Interviewer: The target is a Paenibacillus glyoxalase/bleomycin resistance protein/dioxygenase.

Target sequence: MNLSMNWITLRVRDLEASLNFYHGILKLPIQRRFESRGRQIAMLGTEGQPKVELIQGSEPVLKAECGVSIGFEVESLDEAMAYLKSLGIPVARGPVAPNPRLRFFYILDPDCFEVQLAEHSD

Starting minibinder: GKLPPVDYEELKAKADKLIALLKKDPDAFIAAVRKTAGPDGYGIIKHAMVQVQQNFDLNDPKIVEVMDALMDRYSKLQQ

This is the structural model for those sequences.
């Protein structure tokens, strides 16, 4: 059996706030939006890549500390950090360079999910 | 180059003052969070969310209540 990652699902308090973050700020394209069984849902990501699925919950959102983060590759970590700071988005953790070929930092989404931004270099 | 349009350090400093209130009186913090407004309010709330997530015990029921208030305010300040 060969698996491919299709998506990760986030249950979010406010879909529009999450769309502003993932689409408006992080520039993930909205693949589609729809309603299913009374829940508002959005799928975000570029064609051929794993997606972020946002489901607006009618129940309390999971506690912020769940041990999961979502990682994205960026072309320039310094430019990403400057961009996010210019929007008043604080760095939650890092930057960290565990080895000479990898640097990353984390930010928080509107539901306190950790989002990792990483740059690999040769 | 790219120039920051907001004063990141000023927003952080304002959030630090708010977090100092949390250490003294969590209910006063929650009330102050619900009154946070204006153009700096969004940034102050985001910085405060980071400080609570990183530096407080998220298993403490009072801190859960604090984080709920911050997330609710974040949502309302989104416009």
């Amino acid at each position: 059996m060969n698996l491919s990652m299709n998506w990760i699902t986030l249950r979010v308090r406010d879909l529009e706030a999450s769309l502003n973050f993932y689409h408006g700020i992080l520039k993930l394209p909205i693949q589609r939006r729809f309603e299913s069984r009374g829940r508002q849902i959005a799928m975000l990501g570029t064609e051929g890549q794993p997606k972020v699925e946002l489901i607006q919950g009618s129940e309390p959102v999971l506690k912020a500390e769940c041990g999961v983060s979502i990682g994205f590759e960026v072309e320039s970590l310094d430019e990403a950090m400057a961009y996010l700071k210019s929007l008043g988005i604080p760095v939650a953790r890092g930057p960290v360079a565990p080895n000479p070929r990898l640097r990353f930092f984390y930010i928080l989404d509107p539901d306190c999910f950790e989002v990792q931004l990483a740059e690999h270099s040769d | 180059g790219k120039l920051p349009p907001v004063d990141y350090e000023e927003l952080k400093a304002k959030a630090d003052k708010l977090i100092a209130l949390l250490k003294k009186d969590p209910d006063a913090f929650i009330a102050a969070v619900r009154k946070t407004a204006g153009p700096d309010g969004y940034g102050i709330i985001k910085h405060a969310m980071v400080q609570v997530q990183q530096n407080f015990d998220l298993n403490d029921p009072k801190i859960v209540e604090v984080m709920d208030a911050l997330m609710d305010r974040y949502s309302k300040l989104q416009q």

All structures and binding outcomes discussed here are computed rather than measured.

The first design carries K46T, in binder helix 3, where Lys46 rests against target Ile89 and Pro90. Would it hurt the binder's grip?

Designer: No, it is predicted to improve it, and this design becomes the incumbent. Thr46 and its binder neighbour His47 both hydrogen-bond to the backbone of target Gly88. A neutral polar side chain probably suits this uncharged loop better than lysine does.

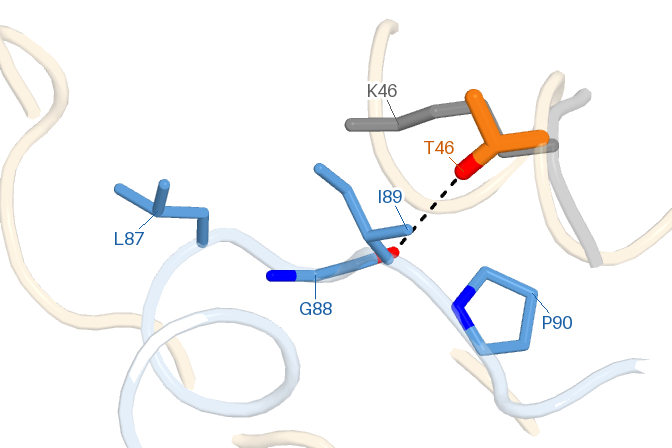
K46T, with the old side chain gray, the new one orange, and target Leu87, Gly88, Ile89 and Pro90 blue. The close-ups each come from a single predicted structure, whose polar contacts are dashed; the text follows the consensus of the predictions, so the two can differ.

Interviewer: Next come L11V, T46Q and Q78L. Leu11 in helix 1 grazes target Gly88, Thr46 bonds to that glycine's backbone, and Gln78 in helix 4 meets target Ala17 and hydrogen-bonds to Asn20. Do they weaken or strengthen the grip?

Designer: They strengthen the predicted grip greatly, and all three carry forward. Gln46 lies against target Pro90, Leu78 covers target Ala17 and Asn20, and Val11 stays peripheral. Leucine may offer that target helix a better nonpolar surface, but no single edit can take the credit.

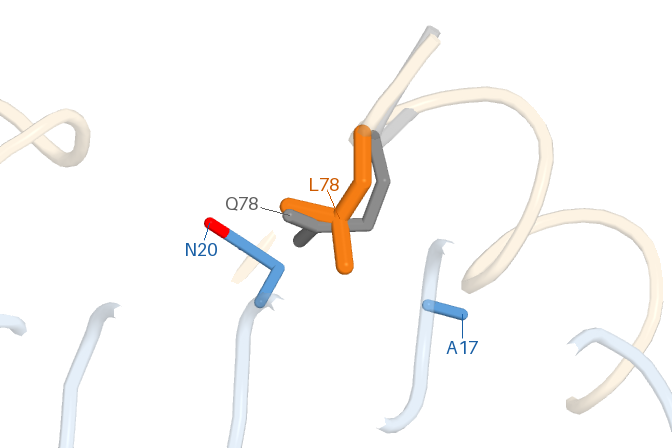
Q78L beside target Ala17 and Asn20.

Interviewer: Gln53 in helix 3 touches target Leu108 and hydrogen-bonds to the backbone of Cys112. Any binding benefit from Q53K?

Designer: No predicted benefit and no harm, so the incumbent stays. Lys53 contacts target Leu108 and Glu114 but gives up the backbone bond, perhaps an even trade.

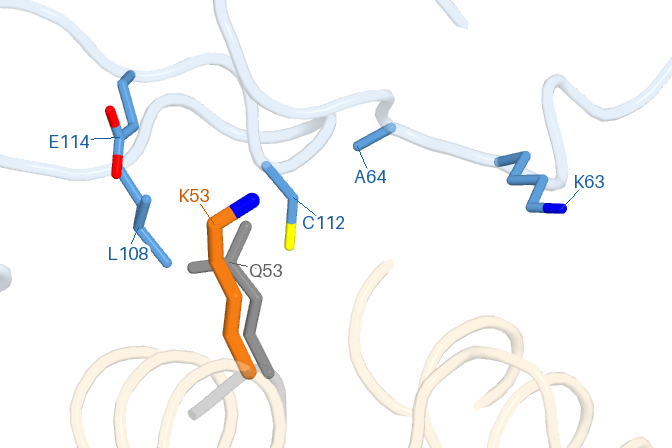
Q53K with target Leu108, Cys112 and Glu114.

Interviewer: In helix 4, Met71 sits against target Arg13, Asp111 and Cys112, and Leu78 against target Ala17 and Asn20. The binder's terminal Gln79 brushes target Asp14, Glu16 and Ala17. True or false: M71I, L78H and Q79K together would outperform the incumbent.

Designer: False, a tie is predicted. Ile71 keeps methionine's partners, His78 hydrogen-bonds to target Asp14, and Lys79 finds no lasting contact. The new bond may offset packing lost by binder Tyr42 and Met49. None of these edits is kept.

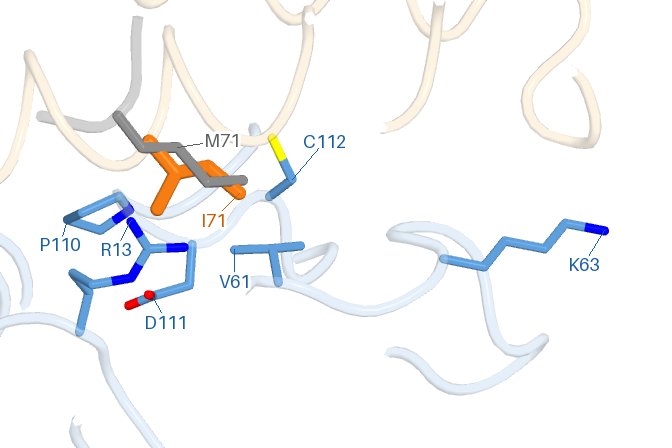
M71I among target Arg13, Asp111 and Cys112.

Interviewer: Tyr74 in helix 4 leans on target Ala17 and Pro110. Is Y74A affinity-enhancing, affinity-reducing or neutral?

Designer: Affinity-enhancing in the predictions, making it the new incumbent. Ala74 still touches target Pro110, while binder Leu78 now reaches target Phe21 and Pro110 and bonds through its backbone to Asn20. Removing the bulky ring probably lets the end of the helix settle against this nonpolar patch.

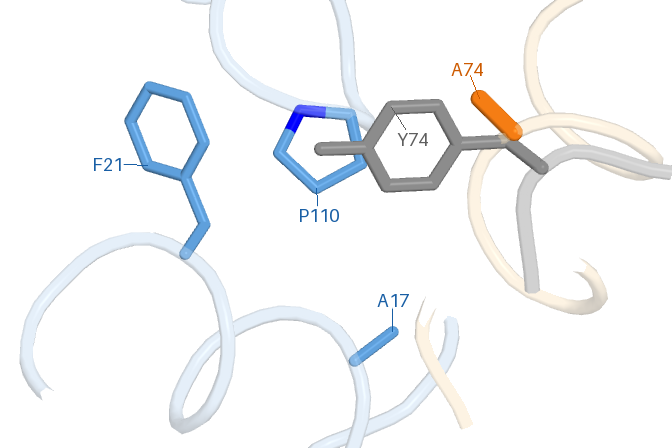
Y74A near target Ala17, Phe21 and Pro110.

Interviewer: Pro4, in the binder's opening loop, only skims target Ser86 and Leu87. If a P4K design were built, would it beat the incumbent?

Designer: Probably not; they are predicted to be even, and proline stays. Lys4 is just as marginal, which suggests that this side chain has little to engage.

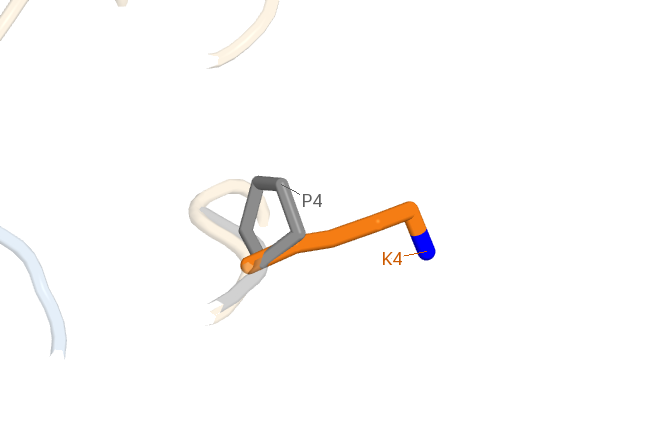
P4K, with no target residue close enough to be drawn.

Interviewer: In the same loop, Leu3 nestles against target Ile25 and Leu87. Would L3F hurt the grip?

Designer: No, predicted binding holds steady, and leucine is retained. Phe3 keeps target Ile25 and exchanges Leu87 for Asn20. Either hydrophobic side chain seems able to cover the isoleucine.

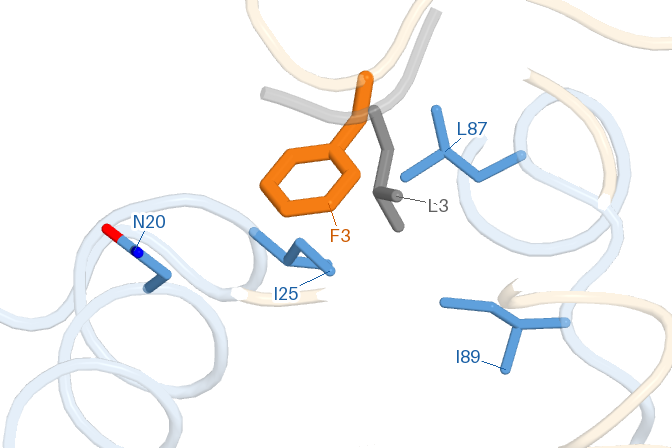
L3F alongside target Asn20, Ile25 and Leu87.

Interviewer: Ser75 in helix 4 makes only glancing contact with target Arg13, Asp14, Ala17 and Pro110. Does S75N weaken or strengthen binding?

Designer: Neither, the modelled grip is essentially unchanged, so serine remains. Asn75 fits against target Arg13, Asp14 and Ala17 and hydrogen-bonds to Asp111 and the Pro110 backbone. Those bonds may only repay the cost of stripping water from polar groups.

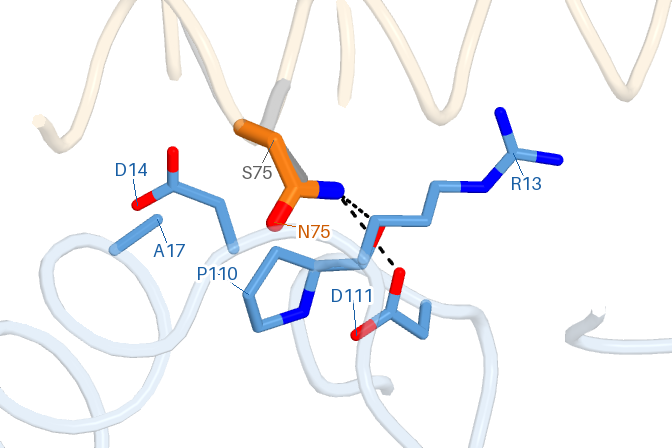
S75N amid target Arg13, Asp14, Ala17, Pro110 and Asp111.

Interviewer: Leu3 touches target Ile25 and Leu87. Gln46 lies on target Pro90 and Leu108, bonding to the latter's backbone, and Asp72 in helix 4 hardly reaches target Arg13. Any benefit from combining L3H, Q46L and D72E?

Designer: None. The set is a predicted liability and is dropped. His3 loses target Leu87, Leu46 keeps the packing but cannot make the side-chain hydrogen bond, and Glu72 has no stable partner. Either loss could matter, though their effects cannot be separated.

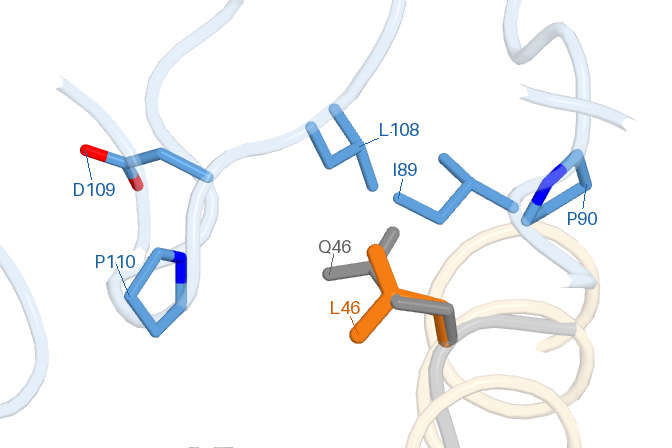
Q46L next to target Pro90 and Leu108.

Interviewer: Binder Met71 now contacts target Leu62 as well as Arg13, Asp111 and Cys112. True or false: M71R would outperform the incumbent.

Designer: False, the predictions put them level, and methionine stays. Arg71 keeps only target Asp111 and Cys112. Placing a positive charge near the aspartate may make up for the reduced packing, although no salt bridge appears.

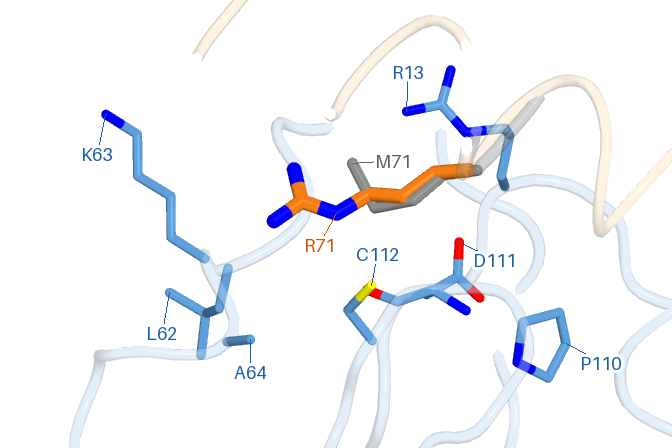
M71R with target Arg13, Leu62, Asp111 and Cys112.

Interviewer: Back to binder Ser75, which lightly touches target Arg13, Asp14, Ala17 and Pro110. How would you classify S75K?

Designer: As affinity-reducing in the predictions, so the incumbent stands. Lys75 rests only on target Asp14, without a salt bridge, and binder Leu78 loses target Phe21. A long, charged side chain may fit poorly near target Arg13, where serine and asparagine are tolerated. The Phe21 contact cannot be the whole explanation, since L3F loses it at no predicted cost.

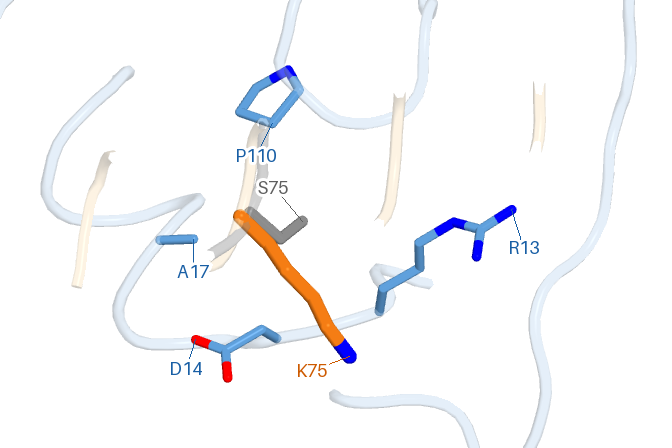
S75K beside target Arg13, Asp14, Ala17 and Pro110.

Interviewer: His47 in helix 3 rests on target Pro90 and hydrogen-bonds to the Gly88 backbone. Assuming H47F were built, would it beat the incumbent?

Designer: Probably not; they are expected to be even, so histidine is kept. Phe47 loses the bond but still covers target Pro90. A ring against that proline may be all this position needs.

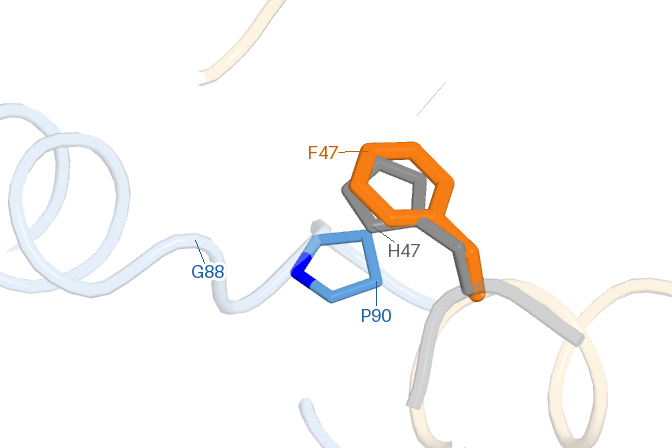
H47F near target Gly88 and Pro90.

Interviewer: Met49 in helix 3 touches target Cys112, Gln53 meets target Leu108, and Met71 sits among target Arg13, Leu62, Asp111 and Cys112. Would M49K, Q53K and M71K together hurt the grip?

Designer: No, modelled binding holds steady, and none carries forward. Lys49 hydrogen-bonds to the backbones of target Asp109 and Pro110, and Lys53 forms a salt bridge with target Glu114. Lys71, however, brings its positive charge close to target Arg13. Attraction and repulsion may roughly cancel.

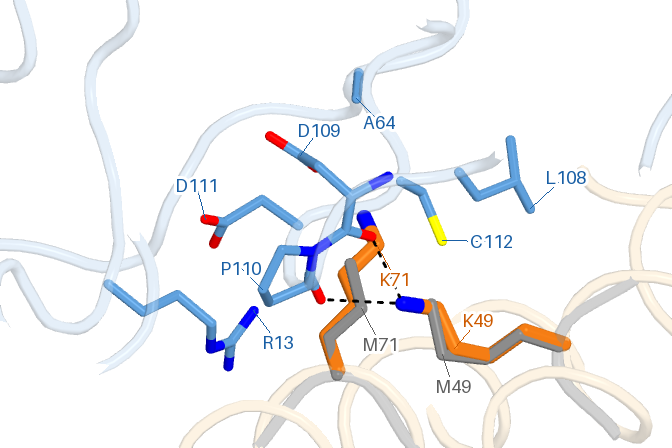
M71K and M49K with target Arg13, Asp109, Pro110, Asp111 and Cys112.

Interviewer: Tyr8 in helix 1 lies across target Lys85, Gly88 and Pro90. Ala74 touches target Pro110, and Gln79 hydrogen-bonds to target Asp14. Do Y8N, A74E and Q79S weaken or strengthen binding?

Designer: They weaken predicted binding and are discarded. Asn8 scarcely reaches target Lys85 and Gly88 and loses Pro90. Glu74 stays on target Pro110, and Ser79 preserves the hydrogen bond. Losing the aromatic surface is a plausible cause, but so is putting a charge against the nonpolar proline.

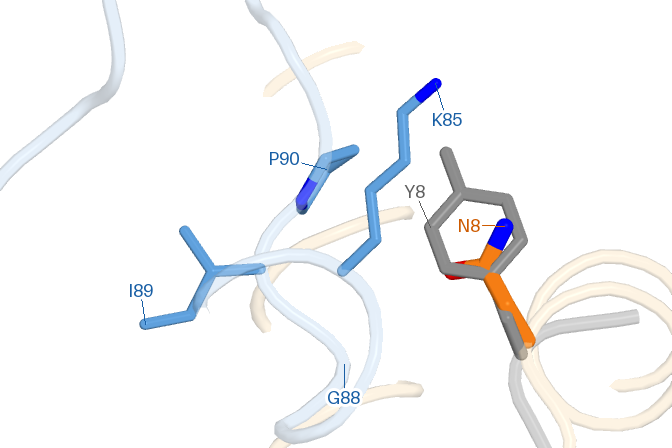
Y8N alongside target Lys85, Gly88, Ile89 and Pro90.

Interviewer: Leu58, in the binder loop after helix 3, contacts target Ala64. Any binding benefit from L58F?

Designer: Neither benefit nor harm is predicted, and leucine remains. Phe58 meets the same alanine, so the larger ring apparently finds no extra surface to bury.

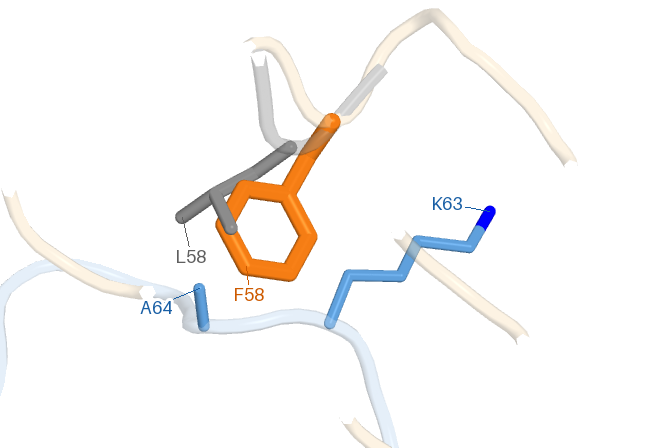
L58F next to target Lys63 and Ala64.

Interviewer: Binder Gln46 spans target Pro90 and Leu108 and bonds to the Leu108 backbone. True or false: Q46S would outperform the incumbent.

Designer: False, the two tie in the predictions, and glutamine stays. Ser46 retains only target Pro90, and the contacts do not explain why that costs nothing. It suggests the backbone bond is dispensable, which cautions against blaming its loss for the earlier design containing Q46L.

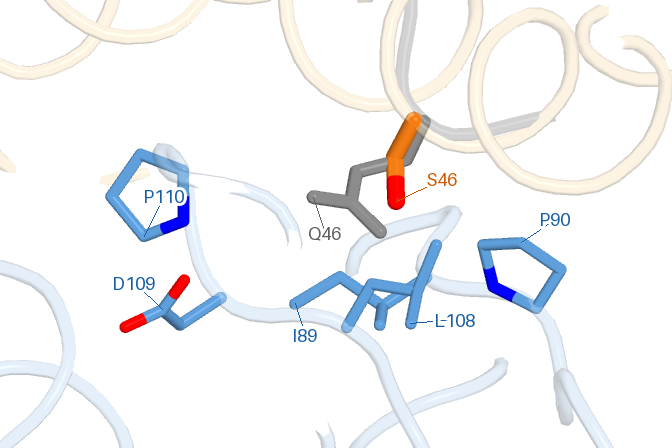
Q46S with target Ile89, Pro90 and Leu108.

Interviewer: In helix 3, Gln53 touches target Leu108 and Gln54 hydrogen-bonds to the backbone of target Ala92. Binder Glu65, in helix 4, has no persistent target contact. How would you classify Q53K, Q54E and E65Q together?

Designer: Neutral for predicted affinity, leaving the incumbent in place. Lys53 makes salt bridges with the target's own Glu65 and Glu114, Glu54 loses the backbone bond, and binder Gln65 remains unengaged. The bridges may offset that loss, or may be worth little in competition with water.

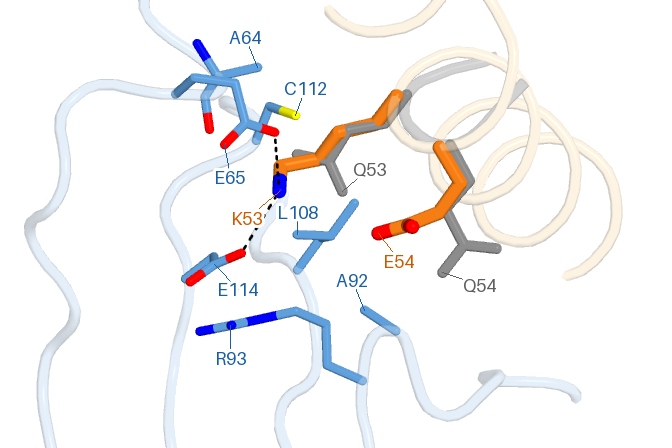
Q53K and Q54E among target Glu65, Ala92, Leu108 and Glu114.

Interviewer: Gly43 in helix 3 just grazes target Gly88, Gln54 bonds to the backbone of target Ala92, and Asp68 in helix 4 forms a salt bridge with target Arg13. If a design with G43Y, Q54I and D68F were built, would it beat the incumbent?

Designer: Probably not; it is predicted to fall far short and is set aside. The binder cannot be placed reliably on the target, so there are no new contacts to interpret. Tyrosine might crowd the target loop, while isoleucine and phenylalanine cannot make the polar interactions of the residues they replace. Any of the three could contribute.

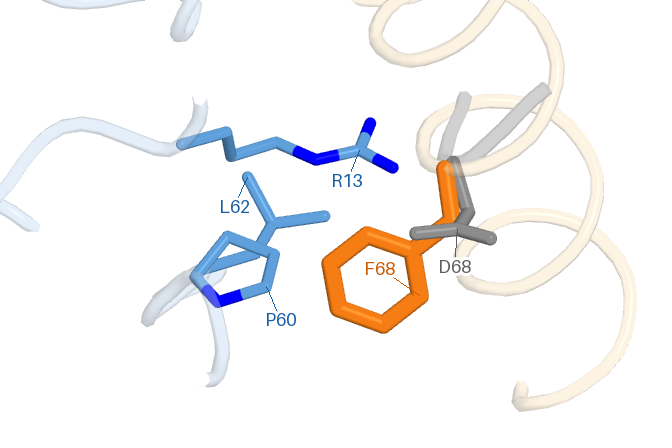
D68F with target Arg13, Pro60 and Leu62.

Interviewer: Consider binder Met71 again, against target Arg13, Leu62, Asp111 and Cys112. Would M71L hurt the grip?

Designer: No, binding is expected to hold steady, and methionine is retained. Leu71 keeps all those partners except target Leu62, a contact that seems to matter little.

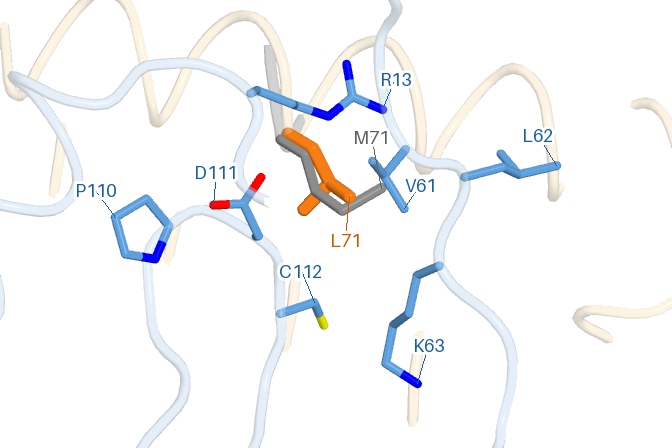
M71L amid target Arg13, Leu62, Asp111 and Cys112.

Interviewer: Which design is best overall?

Designer: The incumbent established by Y74A. It differs from the start by L11V, K46Q, Y74A and Q78L, and is predicted to bind far better, with a confidently modelled interface.

Final sequence: GKLPPVDYEEVKAKADKLIALLKKDPDAFIAAVRKTAGPDGYGIIQHAMVQVQQNFDLNDPKIVEVMDALMDRASKLLQ

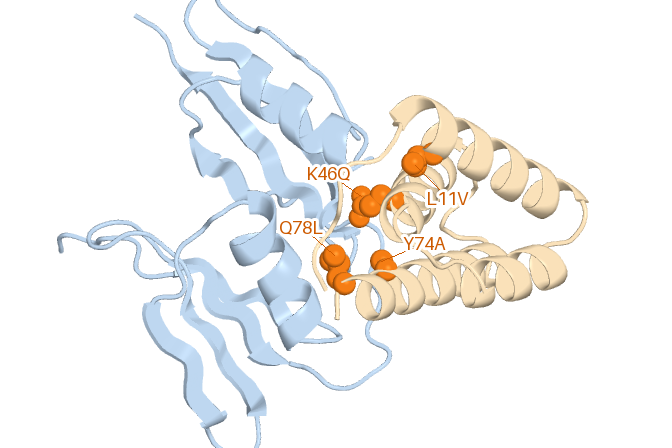
The whole final complex, with the target pale blue, the binder pale orange, and side chains that differ from the start as orange spheres.

Interviewer: So what does this target want from a binder?

Designer: The predictions favor close packing on its nonpolar patches over added polar contacts. On binder helix 4, that means small alanine at 74 against target Pro110, with leucine at 78 reaching target Ala17 and Phe21. On helix 3, they favor a neutral polar residue at 46, with glutamine and serine about equal, and accept either histidine or phenylalanine at 47 over target Pro90.

The best modelled interface also has a hydrophobic residue at 3 on target Ile25, binder Tyr8 across the target's Gly88 loop, binder Val50 on target Ala92 and Leu108, and binder Asp68 paired with target Arg13, though their separate contributions are unknown. Binder positions 4, 53, 58 and 71 tolerate the replacements tried, and designs with extra salt bridges from 53 show no predicted gain.

The predictions argue against lysine at 46 or 75 and bulky tyrosine at 74. They also disfavor L3H with Q46L and D72E, Y8N with A74E and Q79S, and above all G43Y with Q54I and D68F, although no single edit in those groups can be blamed.